# Substitutions in an antibody Fv against YmgB/AriR

The target was the biofilm development protein YmgB/AriR from Rhizobium.

Target sequence: MARDDFAANDAPLQNEDIVICKRVFDHICAAEHVRGDDACDELATLIIRLYQRGVTNEHSLEQLLARIAKKQR

Starting Fv, numbered sequentially along each chain: VH: EVQLVQSGAEVKKPGESLKISCKGSGYISFFSAIGWVRQMPGKGLEWMGMIYPHFGQTYYSEKFKVQVTISADKSISTAYLQWSSLKASDTAMYYCARSSPGKSNALDYWGQGTLVTVSS VL: DIVMTQTPLSLSVTPGQPASISCRSSQSVVSSDGRTYLHWYLQKPGQSPQLLIYEGSNRFSGVPDRFSGSGSGTDFTLKISRVEAEDVGVYYCMQGLNITLTFGQGTKVEIK

Predicted starting complex, target first:
């Protein structure tokens, strides 16, 4: 699911975009204890989608991800 | 476990081109990076640059950014380090290393090294 | 680039005794989210480097508990509580905060 869908996105992120998204990813992985390749890729895909829709602030991304996780579980 | 296997030792002359490889085993997640590290004979470690294979984005040390090209083919889990024109000063051991997600860019897995000897 | 400075550059240790290696960065390697981007590696003679400690204080998988890391901001320390023969090699600190990563110069540890 997430891997192939994300790989099909041909719009490259710029240097700063990847750094921001990776920092958010690392933070959430630590805070939520995300493990396993599939779970990590699902999180990465979600972060990239939110970023591309205009949520580009690290703190804002973290808050939105927390709200999404709460609603899902 | 992650394993990184590098291509074999090279003996080259100044002016020749060279492309060495680093093949990873297993799945490479979206935020994994493959980096290249130089160690000149008797010297310490120097980070040359890295690539995120899923994004295709490459980052270079300022020292190396015009000297080498880093690339990857994610379909075969392989990263490359390439020179268009080698110099004797390029004689060194070259390691690839993986930066796994969630560890703040720590280089957690390393290849065995590729010795490159450039002599006239 | 962030400059990483290690002291001492060379260390001779009697087996069973402790060892301590200092790493200082030219600017903070702690990000705004509080994560520490400071890591320690060991390169044993004739081998590739291997990760020992990540994010300042976390031991990597398989690393003995005689290795510990501490520090914050710009000053970090790697400690070996009891040096064994297999601990011989060159120890490096590395910062991973910026787009460009940088290593310290290395500290050679030998058994006396």
């Amino acid at each position: 699911m997430a891997r192939d869908d994300f790989a099909a996105n041909d719009a490259p992120l710029q240097n700063e975009d990847i750094v921001i998204c990776k920092r958010v990813f690392d933070h959430i992985c630590a805070a939520e204890h995300v493990r396993g390749d599939d779970a990590c890729d699902e999180l990465a895909t979600l972060i990239i989608r939110l970023y591309q829709r205009g949520v580009t602030n690290e703190h804002s991304l973290e808050q939105l991800l927390a709200r999404i996780a709460k609603k899902q579980r | 476990e992650v394993q990184l296997v590098q291509s074999g030792a090279e003996v080259k002359k100044p002016g020749e081109s060279l492309k060495i490889s680093c093949k990873g085993s297993g799945y490479i997640s979206f935020f994994s990076a493959i980096g290249w590290v130089r160690q000149m004979p008797g010297k310490g470690l120097e980070w040359m640059g890295m690539i995120y294979p899923h994004f295709g984005q490459t980052y270079y040390s300022e020292k190396f950014k015009v000297q080498v090209t880093i690339s990857a083919d994610k379909s075969i889990s392989t990263a490359y380090l390439q020179w268009s024109s080698l110099k004797a000063s390029d004689t060194a051991m070259y390691y690839c290393a993986r930066s796994s997600p969630g560890k703040s860019n720590a280089l957690d897995y390393w290849g065995q090294g590729t010795l490159v000897t450039v002599s006239s | 680039d962030i400059v990483m400075t290690q002291t001492p550059l060379s260390l001779s240790v009697t087996p069973g005794q402790p060892a301590s290696i200092s790493c200082r960065s030219s600017q903070s390697v702690v990000s705004s989210d509080g994560r520490t981007y400071l890591h320690w590696y060991l390169q044993k003679p004739g081998q590739s480097p291997q990760l020992l400690i990540y994010e300042g204080s976390n031991r990597f998988s398989g690393v003995p508990d005689r290795f510990s890391g501490s520090g914050s901001g710009t000053d970090f320390t790697l400690k070996i509580s009891r040096v064994e023969a297999e601990d011989v090699g060159v120890y490096y600190c590395m910062q991973g905060l910026n787009i460009t990563l940088t290593f310290g110069q290395g500290t050679k540890v030998e058994i006396k």

All structures and binding effects here were predicted by computation, and none were measured.

## 1. Phenylalanine in place of heavy-chain Tyr59

Tyr59, in CDR-H2, lay against target Asn15 and hydrogen-bonded to its backbone. Predicted affinity increased with phenylalanine, and this variant became the working design.

The ring now touched target Asn15, Ile18 and Val19, while the backbone of heavy-chain Thr58 replaced heavy-chain Gln57 as a hydrogen-bond partner for Asn15. Losing the hydroxyl probably let the ring settle onto the hydrophobic side of this helix.

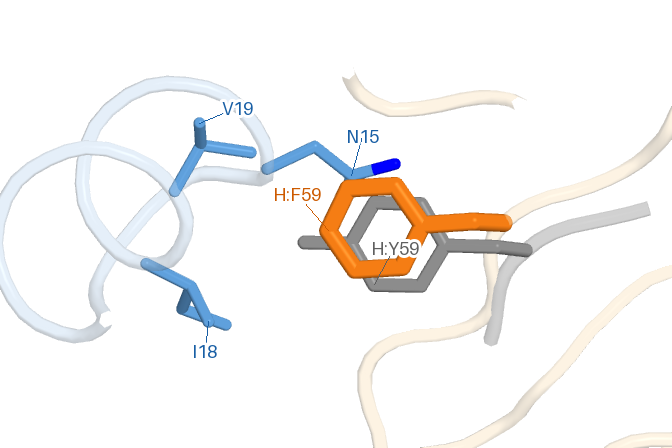
Phenylalanine (orange) in place of heavy-chain Tyr59 (gray), with target Asn15, Ile18 and Val19 in blue. Throughout, dashed lines are the polar contacts of just the one model drawn; the discussion ignores those that don't recur across predictions.

## 2. Histidine in place of heavy-chain Phe31

Phe31 of CDR-H1 sat among target Cys21, Lys22, Phe25, Ala44 and Ile48. Histidine came out behind in the prediction, so phenylalanine stayed. The variant could not be placed reliably, but a smaller, polar ring plausibly suited this mostly hydrophobic pocket poorly.

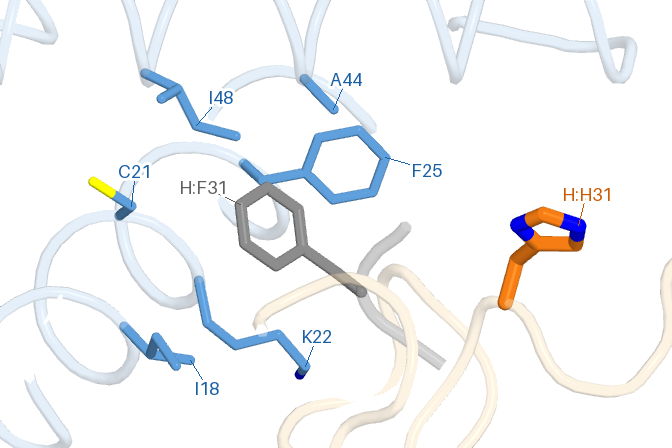
Histidine in place of heavy-chain Phe31, overlaid on the working design's pose, with target Cys21, Lys22, Phe25, Ala44 and Ile48.

## 3. Leucine in place of heavy-chain Phe55

In CDR-H2, Phe55 covered target Leu13, Ile18 and Ile48. Predicted affinity was essentially unchanged, and the substitution was not kept.

Leucine only grazed Ile18, and heavy-chain Thr58 lost its bond to target Asn15. Meanwhile, light-chain Asp33 and Tyr37 gained hydrogen bonds to target His27 and Asp26, respectively, and light-chain Leu97 met target Arg23. These gains may have offset the losses.

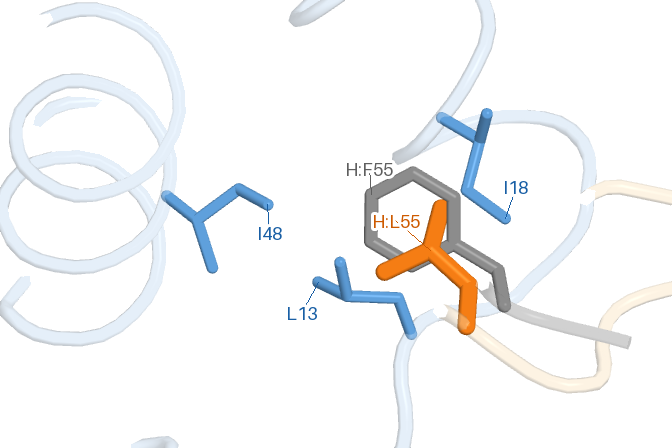
Leucine in place of heavy-chain Phe55, with target Leu13, Ile18 and Ile48.

## 4. Histidine in place of heavy-chain Tyr52

Tyr52, also in CDR-H2, rested on target Ile18. With histidine, predicted affinity decreased, and tyrosine was retained. No dependable pose emerged to explain this, though the larger ring may have covered the nonpolar isoleucine better.

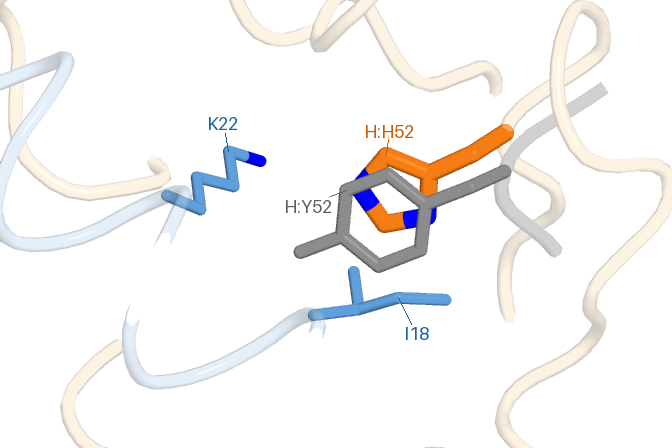
Histidine in place of heavy-chain Tyr52, with target Ile18 and Lys22.

## 5. Isoleucine in place of heavy-chain Phe30

Phe30 of CDR-H1 contacted target Asp41 and Ala44. This step brought a large increase in predicted affinity, and isoleucine joined the working design.

Ile30 kept both contacts and hydrogen-bonded to Asp41 through its backbone, while light-chain Asp33 gained a hydrogen bond to target His27. The compact, branched side chain may have seated the loop better against the helix. However, Phe30 had made the same backbone bond in the starting design, so that bond alone hardly explained the size of the gain.

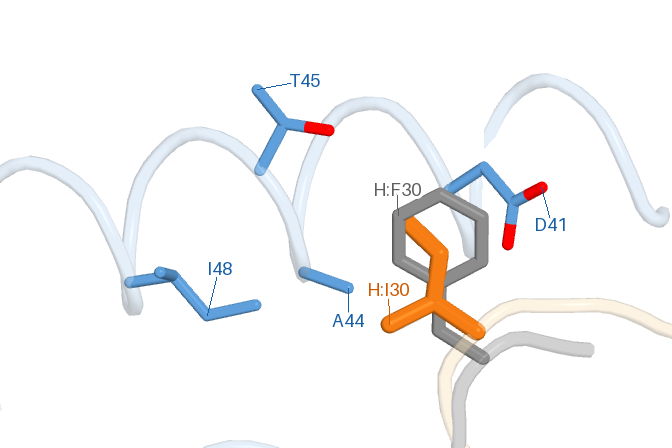
Isoleucine in place of heavy-chain Phe30, with target Asp41, Ala44, Thr45 and Ile48.

## 6. Serine in place of light-chain Asp33

Asp33, in CDR-L1, touched and hydrogen-bonded to target His27, with its negative charge close to that of target Glu62. Serine came out ahead in the prediction and was carried forward.

It stayed against His27 without the hydrogen bond. Light-chain Ser32 gained a hydrogen bond to target Glu58, and light-chain Tyr37 met target Asp26. Relief of charge repulsion probably outweighed the lost bond.

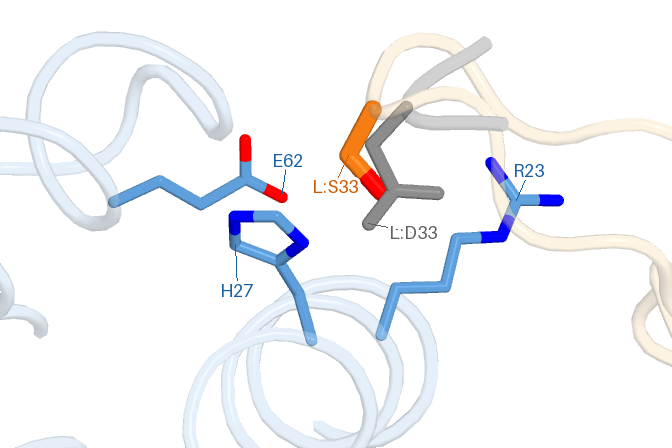
Serine in place of light-chain Asp33, with target Arg23, His27 and Glu62.

## 7. Aspartate in place of light-chain Asn98

Asn98 of CDR-L3 made a hydrogen bond to target Arg23. The two designs finished about level in the prediction, so asparagine remained.

Despite its opposite charge, aspartate only brushed the arginine and formed no salt bridge. A new hydrogen bond between heavy-chain Gln57 and target Asn15 may have compensated.

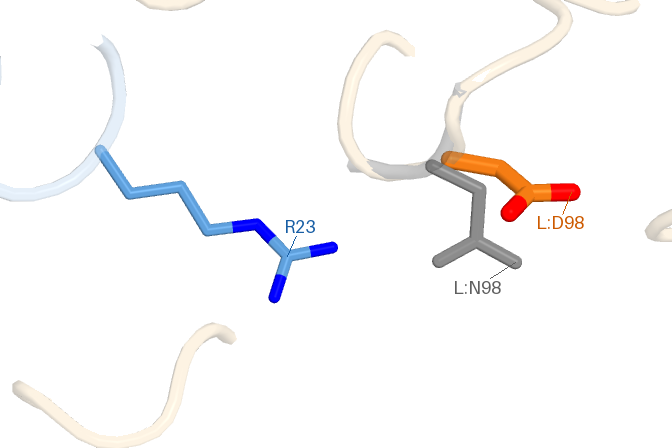
Aspartate in place of light-chain Asn98, with target Arg23.

## 8. Tyrosine in place of heavy-chain Thr58

Thr58, in CDR-H2, used its backbone to hydrogen-bond to target Asn15. Predicted affinity decreased, and the substitution was dropped.

The bond survived, so the contacts did not explain the result. Threonine's branched side chain may have supported the local backbone shape better than a bulky ring.

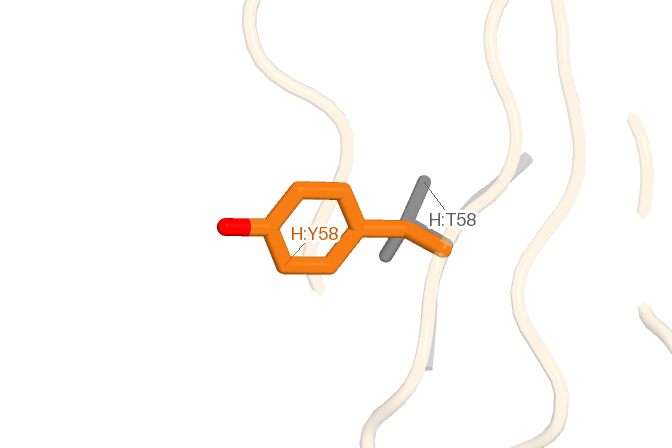
Tyrosine in place of heavy-chain Thr58, with no target residue near enough to be drawn.

## 9. Lysine in place of heavy-chain Phe59

Phe59 lay across target Asn15, Ile18 and Val19. Lysine fell behind in the prediction and was set aside.

It made only glancing contact with Asn15. Hydrogen bonds also disappeared between heavy-chain Gln57 and the target Leu13 backbone, and between light-chain Asn98 and target Arg23. A flexible, charged side chain was probably a poor cover for this hydrophobic patch.

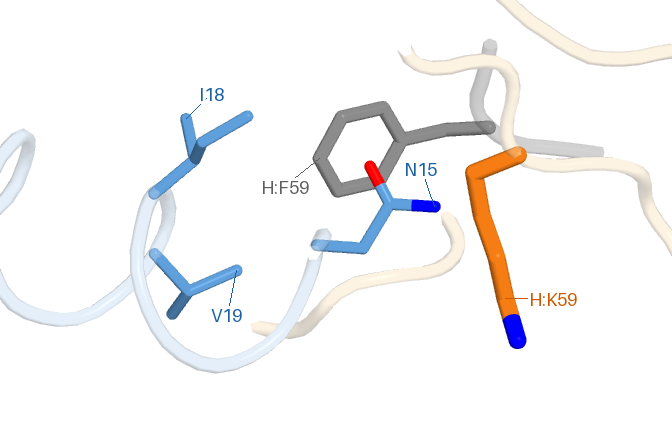
Lysine in place of heavy-chain Phe59, with target Asn15, Ile18 and Val19.

## 10. Threonine in place of light-chain Asn98

In the working design, Asn98 still hydrogen-bonded to target Arg23. Threonine left predicted affinity about where it was and was not adopted.

Like aspartate, it scarcely reached the arginine. Both substitutions gave up the bond without a clear penalty, suggesting that it contributed little.

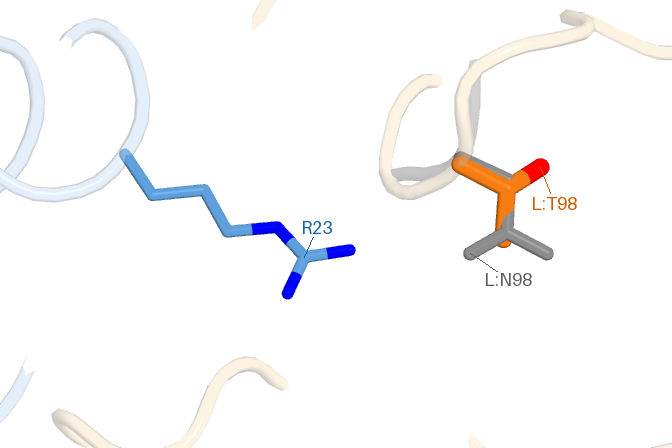
Threonine in place of light-chain Asn98, with target Arg23.

## 11. Lysine in place of light-chain Arg35

Arg35 of CDR-L1 leaned on target Asp26 and His27. Predicted affinity held roughly steady, and arginine stayed. Lysine touched the same residues, so either long, positive side chain apparently served beside the acidic Asp26.

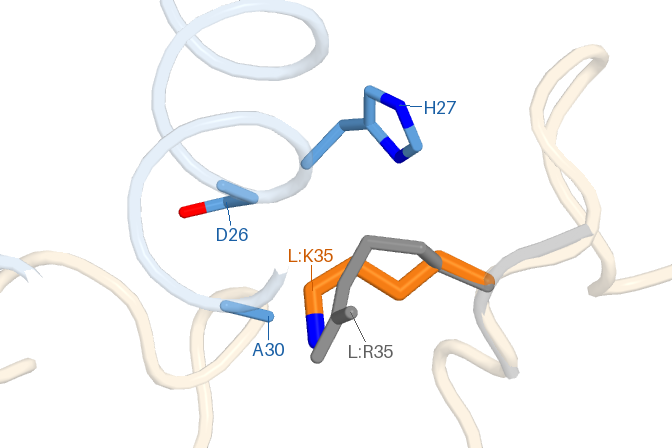
Lysine in place of light-chain Arg35, with target Asp26, His27 and Ala30.

## 12. Proline in place of heavy-chain Ile30

Ile30 touched target Asp41 and Ala44, with a backbone hydrogen bond to Asp41. The prediction put proline behind, leaving isoleucine in the working design.

Only the Ala44 contact remained at this position, and light-chain Ile99 lost touch with target Glu16. Proline lacks a backbone NH and restricts loop geometry, either of which could have cost the bond to Asp41.

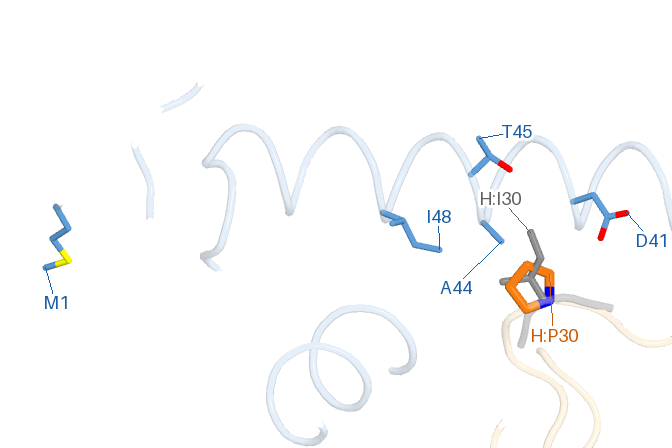
Proline in place of heavy-chain Ile30, with target Met1, Asp41, Ala44, Thr45 and Ile48.

## 13. Tyrosine in place of heavy-chain Phe59

This step restored the starting residue where Phe59 contacted target Asn15, Ile18 and Val19. Predicted affinity decreased, so phenylalanine was kept.

Tyrosine regained its hydrogen bond to the Asn15 backbone and touched Asn15 and Val19, but missed Ile18. Heavy-chain Gln57 and Thr58 lost their bonds to target Leu13 and Asn15, respectively. As in step 1, accommodating the hydroxyl seemed to cost more than its bond returned.

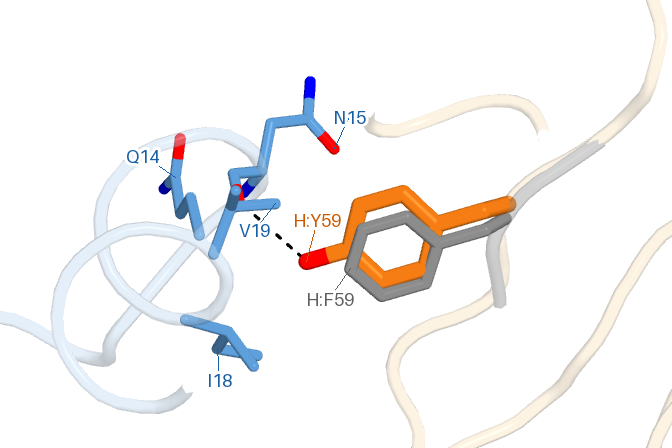
Tyrosine in place of heavy-chain Phe59, with target Gln14, Asn15, Ile18 and Val19.

## 14. Serine in place of heavy-chain Pro101

Pro101, in CDR-H3, sat against target Phe25. There was no appreciable change in predicted affinity, and proline remained.

Serine preserved that contact, and heavy-chain Tyr52 picked up one with target Lys22. The loop apparently did not depend on proline's rigidity.

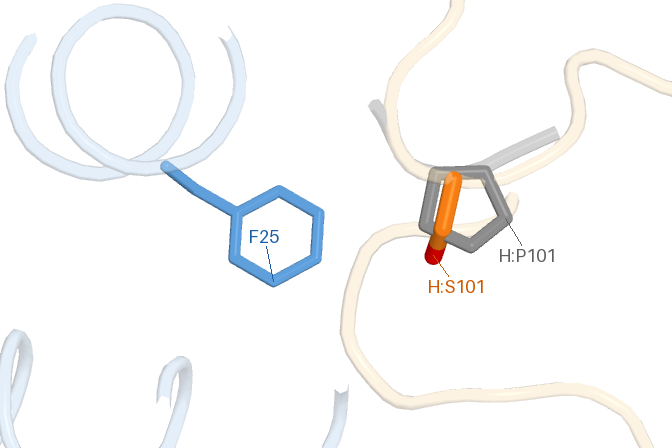
Serine in place of heavy-chain Pro101, with target Phe25.

## 15. Valine in place of heavy-chain Ser29

Ser29 of CDR-H1 only skimmed target Asp37 and Asp41. Valine came out about even in the prediction and was not taken forward.

It made fuller contact with both aspartates, but heavy-chain Tyr27 lost its contact with Asp37. One contact may simply have replaced another, with little to gain from nonpolar bulk beside acidic residues.

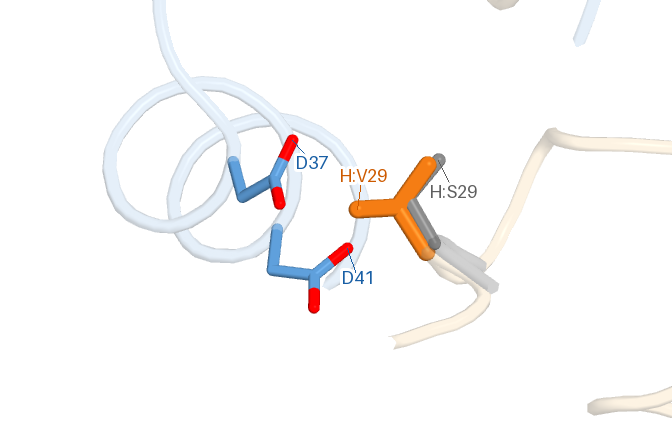
Valine in place of heavy-chain Ser29, with target Asp37 and Asp41.

## The best design and what the target wanted

The best design carried phenylalanine in place of heavy-chain Tyr59, isoleucine in place of heavy-chain Phe30 and serine in place of light-chain Asp33. It came out far ahead of the start in the prediction, with a confidently modelled interface.

Final sequence: VH: EVQLVQSGAEVKKPGESLKISCKGSGYISIFSAIGWVRQMPGKGLEWMGMIYPHFGQTFYSEKFKVQVTISADKSISTAYLQWSSLKASDTAMYYCARSSPGKSNALDYWGQGTLVTVSS VL: DIVMTQTPLSLSVTPGQPASISCRSSQSVVSSSGRTYLHWYLQKPGQSPQLLIYEGSNRFSGVPDRFSGSGSGTDFTLKISRVEAEDVGVYYCMQGLNITLTFGQGTKVEIK

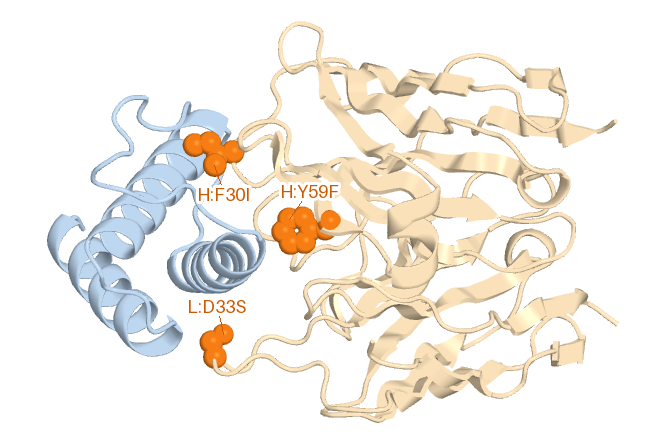
The whole final complex, with the target pale blue, the binder pale orange and side chains differing from the start as orange spheres.

The predictions favored a hydrophobic heavy-chain core: Phe31 in the pocket around target Phe25 and Ile48, Tyr52 on target Ile18, and Phe59 across target Ile18 and Val19. At heavy-chain position 30, they preferred a compact isoleucine with its backbone free to bond to target Asp41. At light-chain position 33, near target Glu62, they preferred small, neutral serine. Heavy-chain positions 29, 55 and 101 and light-chain positions 35 and 98 tolerated the substitutions tried.

On the heavy chain, the predictions argued against histidine at 31 or 52, tyrosine or lysine at 59, proline or phenylalanine at 30, and tyrosine at 58. On the light chain, they disfavored a negative charge at 33. Hydrophobic fit and compatible charges generally appeared to matter more than keeping any single side-chain hydrogen bond.